# Side-chain swaps in a minibinder for acyl carrier protein

The target is acyl carrier protein from Pectobacterium.

Target sequence: MRNVKEILEEILECNIYDELSKDNCDNWDSINHVNIILSLQSEYNIKIEHHHIDKLLSYKSICEYIKNNTNIDFL

Starting binder: SPNYSEEELREIGREMAALAREKLREAEETGEKTRVEVLLEVIQKILKARGGPNQEQALKALRYFRKALN

All structures and effects on binding here are computed predictions, not measurements.

## Mutant 1

Is the R63E mutant worse at binding the target than the starting design?

Prediction: No, it is about equivalent, and the start remains the working design. In binder helix 3, R63 forms a salt bridge with target E13 and a hydrogen bond to the E10 backbone. Glutamate keeps neither, but new contacts from binder V36 and E41 may compensate.

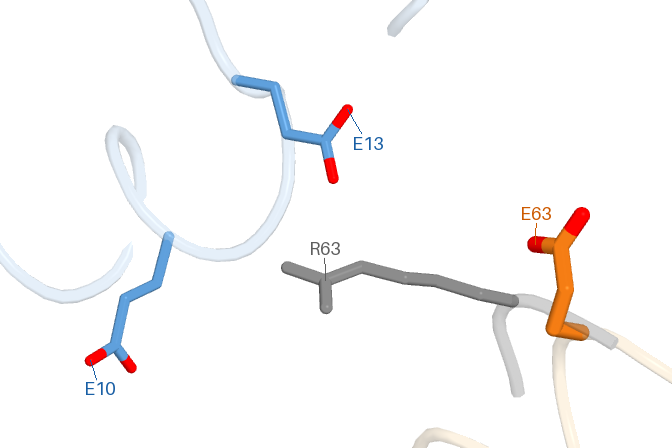
R63E beside target E10 and E13, with the old side chain gray, the new one orange and target residues blue. Throughout, dashed lines are the polar contacts of just the one model drawn; the text goes by what most predictions agree on, which may be fewer bonds.

## Mutant 2

Is Q44L/Q55H/L59Y likely to hurt the interaction?

Prediction: No, it probably stays about the same, and the swaps are not kept. In binder helix 2, leucine at 44 rests against target L38 as glutamine does. In helix 3, histidine at 55 gives up hydrogen bonds to target R2 and S42, while tyrosine at 59 only grazes target E10, I11 and N35.

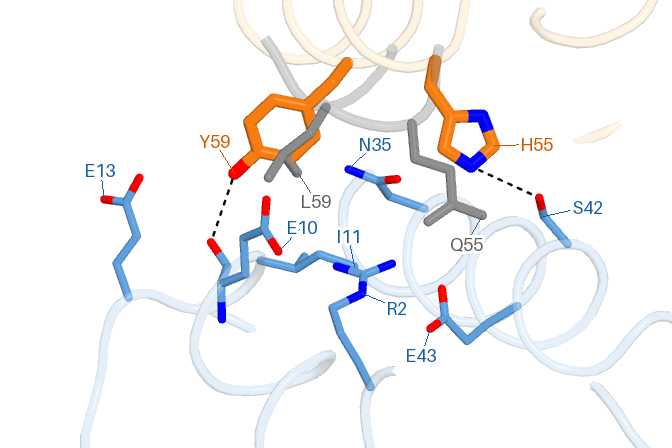
L59Y and Q55H with target R2, E10, I11, N35 and S42.

## Mutant 3

Does V36K leave the binder's affinity intact?

Prediction: No, affinity drops, so valine stays. Binder V36, in helix 2, lightly brushes target S30, V34, I53 and D54. The lysine mutant cannot be placed reliably, so its contacts offer no explanation.

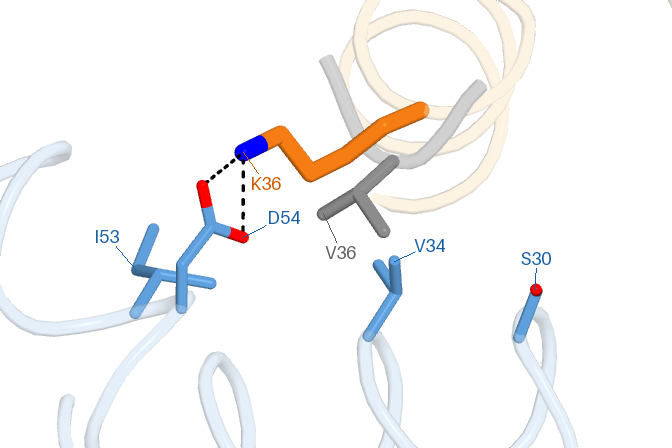
V36K with target S30, V34, I53 and D54.

## Mutant 4

Does the L59S mutant bind more tightly than the working design?

Prediction: Yes, more tightly, and L59S is carried forward. Leucine lies against target E10 and I11, whereas serine hydrogen-bonds to target N35. Binder Q55 also gains a hydrogen bond to target S39. A small hydroxyl side chain may let helix 3 settle against these polar residues.

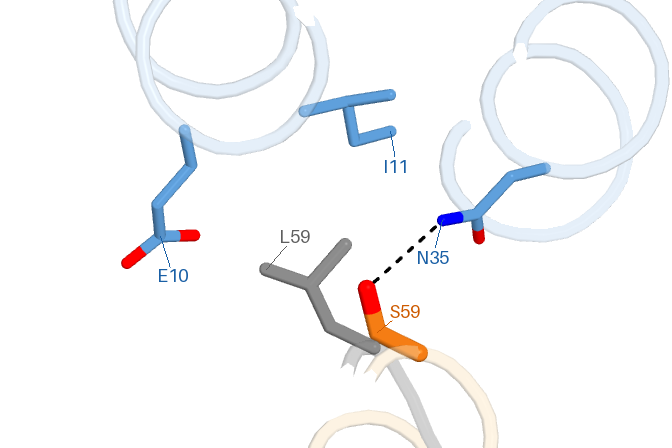
L59S with target E10, I11 and N35.

## Mutant 5

With S59 in place, how does V36K affect the thermodynamic favorability of binding?

Prediction: It goes down, and valine stays again. Lysine trades packing against target H33 for a salt bridge with D54, while binder R35 and L39 lose touch with target S30. The charge pair apparently does not repay the lost packing.

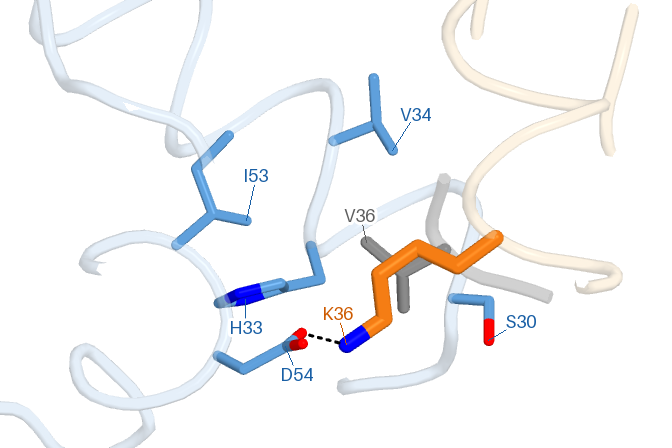
V36K with target S30, H33 and D54.

## Mutant 6

What does L69F do to binding?

Prediction: It greatly enhances binding and joins the working design. At the end of binder helix 3, leucine touches target I31, yet phenylalanine finds no consistent partner in this model, so local contacts do not explain the gain. Elsewhere, binder V36 picks up target S30 and binder L40 picks up target I37, while other contacts lapse.

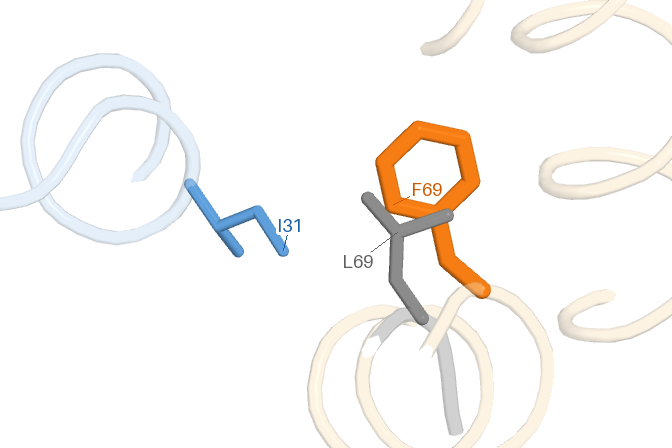
L69F with target I31.

## Mutant 7

Is the I43V mutant worse at binding than the working design?

Prediction: No, it is better, and the swap is kept. Both side chains reach from binder helix 2 to target V34. Valine, one carbon smaller, may fit this hydrophobic spot more comfortably, though the contacts show no difference.

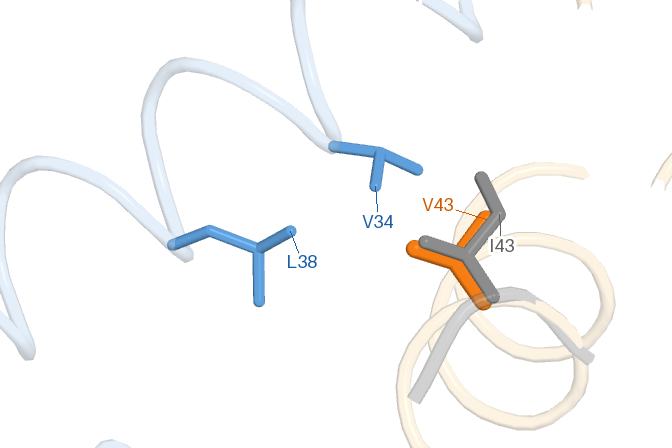
I43V with target V34 and L38.

## Mutant 8

Could you say whether L47A is likely to hurt the interaction?

Prediction: Yes, it likely hurts a great deal, so leucine stays. Binder L47 only skims target L38, and alanine makes no lasting contact. Binder Q55 also loses its hydrogen bond to target N35 and its packing against L38 and S42, suggesting that leucine supports the neighboring interface.

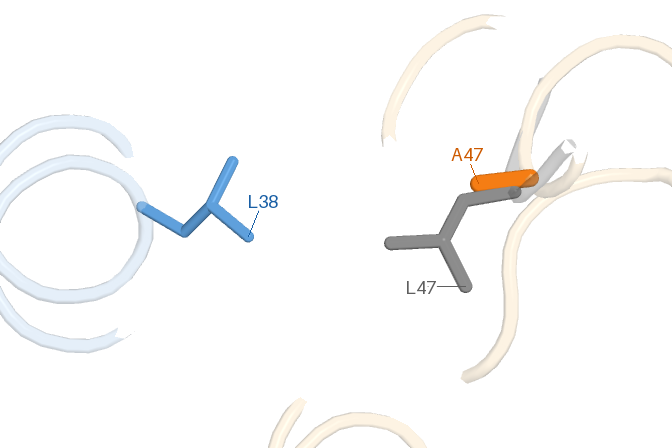
L47A with target L38.

## Mutant 9

Does R35L/Q55Y/F65M leave affinity intact?

Prediction: No, affinity drops sharply, and the working design stands. In binder helix 2, leucine at 35 still touches target S30 but loses arginine's hydrogen bond to it. Tyrosine at 55 exchanges hydrogen bonds to target N35 and S39 for one to R2. In helix 3, methionine at 65 hardly reaches target I31, where phenylalanine packs. Any of these changes could contribute.

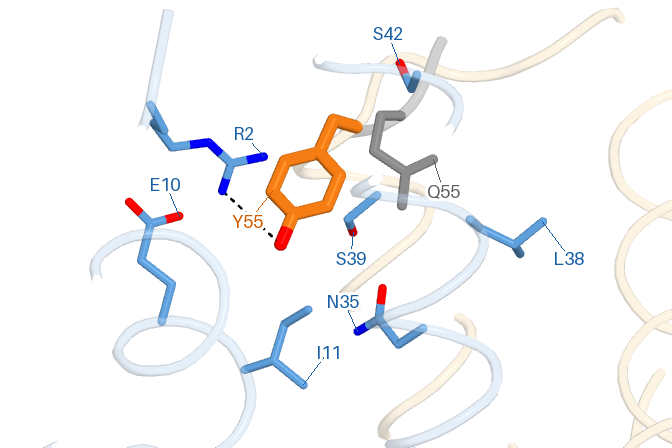
Q55Y with target R2, N35, L38, S39 and S42.

## Mutant 10

Does the L39F/L40M/L62I mutant bind more tightly than the working design?

Prediction: Yes, more tightly, and all three swaps are carried forward. In binder helix 2, phenylalanine at 39 keeps target S30 and adds I31, while methionine at 40 covers target V34, I37 and L38 as leucine does. In helix 3, position 62 stays against target N35, which gains a hydrogen bond from the binder's S59 backbone. Broader hydrophobic coverage may help, but no single swap can take the credit.

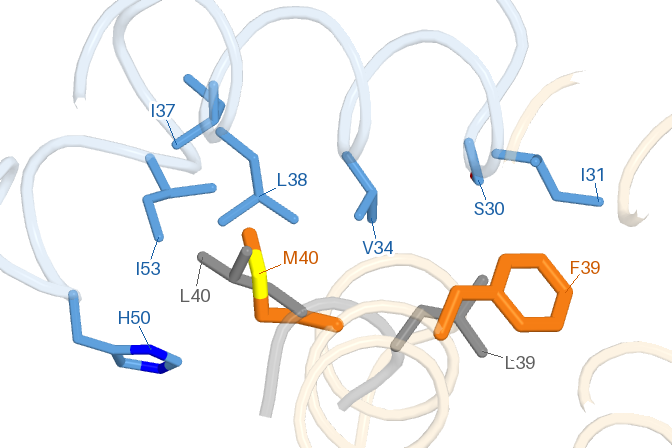
L40M and L39F with target S30, I31, V34, I37 and L38.

## Mutant 11

How is the favorability of binding affected by V36M?

Prediction: It is essentially unaffected, and valine is retained. Methionine meets the same target residues, S30 and H33, so its longer nonpolar chain seems tolerated without adding much.

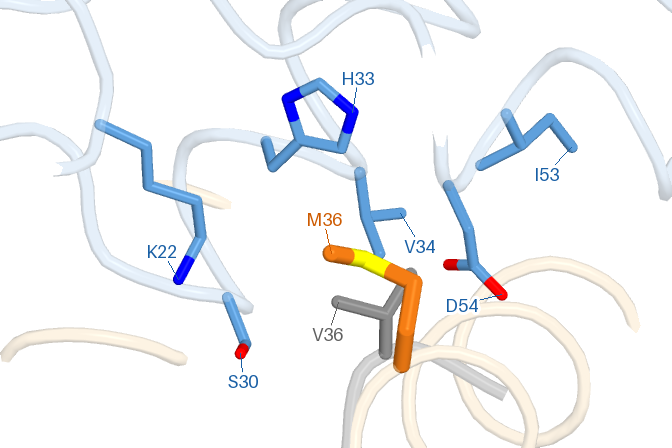
V36M with target S30, H33 and D54.

## Mutant 12

What does M40Y do to binding?

Prediction: It leaves binding about unchanged, so methionine stays. Tyrosine holds on to target V34 and L38 and exchanges I37 for I53. This hydrophobic patch appears to accept more than one shape of large side chain.

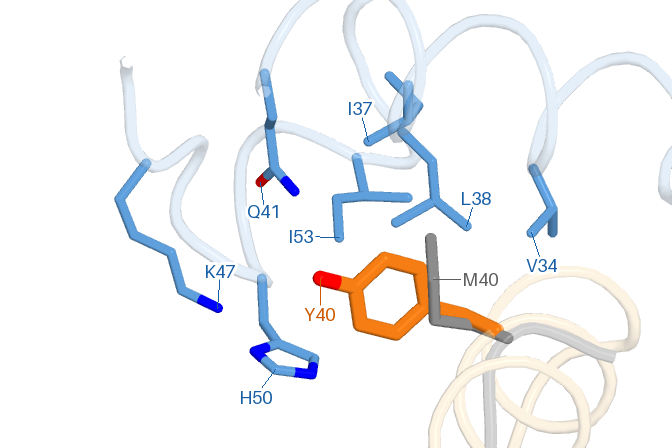
M40Y with target V34, I37, L38 and I53.

## Mutant 13

Is the M40L/Q55R/S59L mutant worse at binding than the working design?

Prediction: Yes, far worse, and it is set aside. Leucine at 40 preserves methionine's contacts. Arginine at 55 leaves target S42 for a salt bridge with E10, but sits close to the target's positively charged R2. Leucine at 59 touches target N35 without serine's hydrogen bonds. Repulsion and lost hydrogen bonding are plausible causes that this mutant cannot separate.

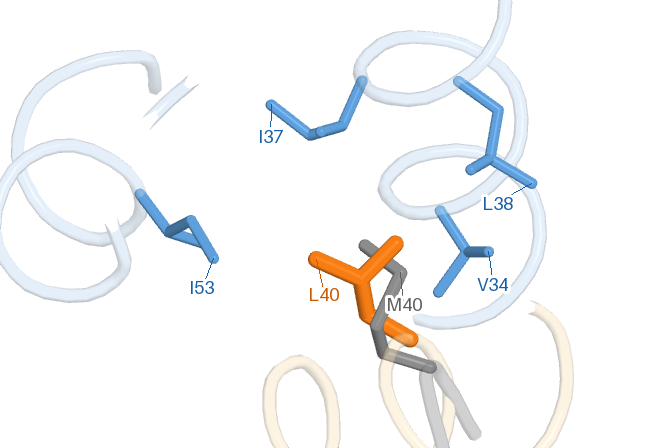
M40L with target V34, I37, L38 and I53.

## Mutant 14

Is T30N/V36L/S59L likely to hurt the interaction?

Prediction: Yes, it likely does, and none of the swaps is kept. Position 30, in binder helix 1, has no stable target contact with either side chain. Leucine at 36 keeps target H33 but shifts from S30 to I53 and D54. Leucine at 59 rests on target E10 and forfeits the hydrogen bonds to N35.

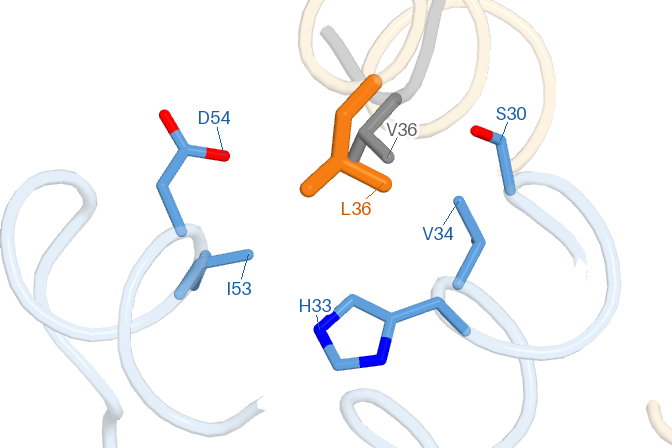
V36L with target S30, H33, I53 and D54.

## Mutant 15

Does V36L alone leave affinity intact?

Prediction: Yes, affinity is about the same, and the working design is unchanged. Leucine again leaves target S30 and lies against H33, I53 and D54. This points to the other swaps for the previous mutant's decline, most plausibly S59L, since binder position 30 does not engage the target.

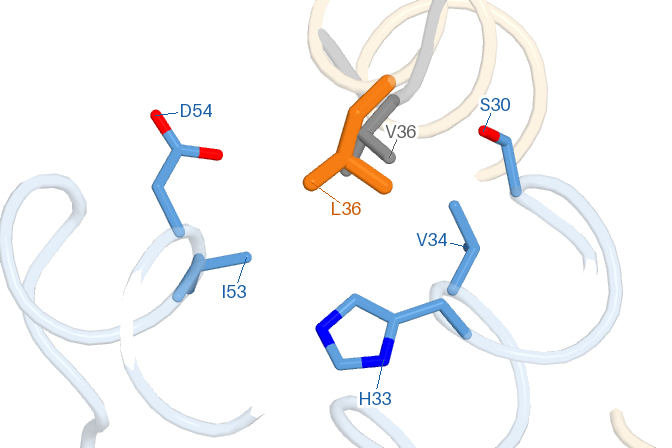
V36L alone, with target S30, H33, V34, I53 and D54.

## Mutant 16

Does the M40L/S59W/N70E mutant bind more tightly than the working design?

Prediction: No, much less tightly, and it is dropped. Leucine at 40 trades target I37 for I53. Tryptophan at 59 abandons target N35 for K22, S30, H33 and L57, and the binder's last residue, 70, now brushes target H50 instead of D29. Such different partners suggest a reoriented binder, perhaps because tryptophan is too bulky for serine's place.

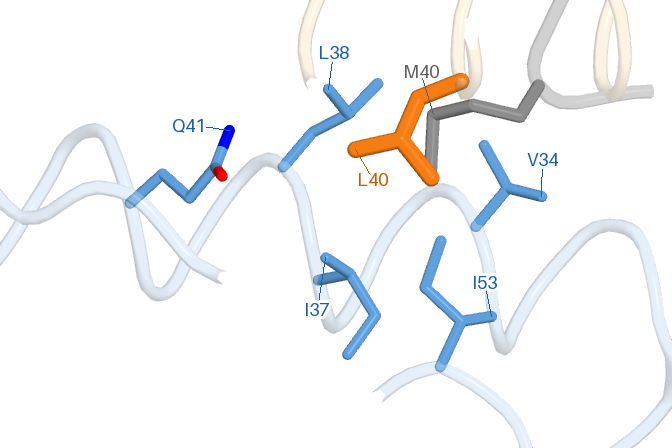
M40L with target V34, I37, L38, Q41 and I53.

## What does this target want from a binder?

The best design overall carries L39F/L40M/I43V/L59S/L62I/L69F and is predicted to bind far better than the start.

Final sequence: SPNYSEEELREIGREMAALAREKLREAEETGEKTRVEVFMEVVQKILKARGGPNQEQASKAIRYFRKAFN

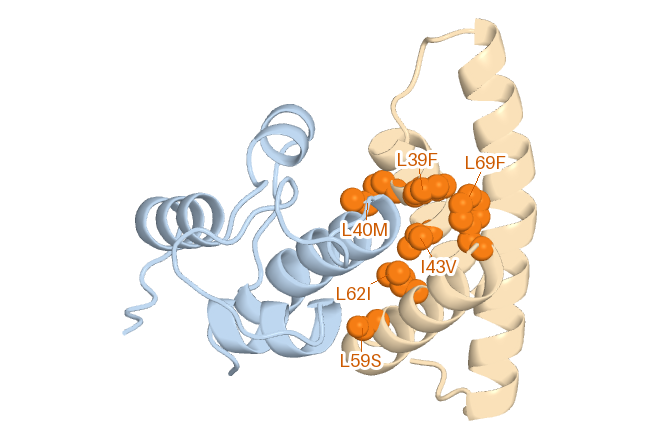
The final complex, with the target pale blue, the binder pale orange and side chains that differ from the start as orange spheres.

The predictions favor hydrophobic cover along the target helix bearing I31, V34, I37 and L38. In the final model, binder F39, F65 and F69 gather around target I31, compact V43 meets target V34, and M40 spans target V34, I37 and L38. Tyrosine serves about as well at binder position 40, and position 36 accepts valine, leucine or methionine.

Around this core, they favor matched polar partners: a small serine at binder position 59 hydrogen-bonds to target N35, with binder I62 packed alongside. Binder R66 pairs with target D29, though no swap tests it, while R63 appears replaceable.

The predictions argue against lysine at binder position 36 and against trimming L47 to alanine. With less certainty, because the swaps come in groups, they also disfavor leucine or tryptophan in place of S59, and arginine or tyrosine in place of Q55.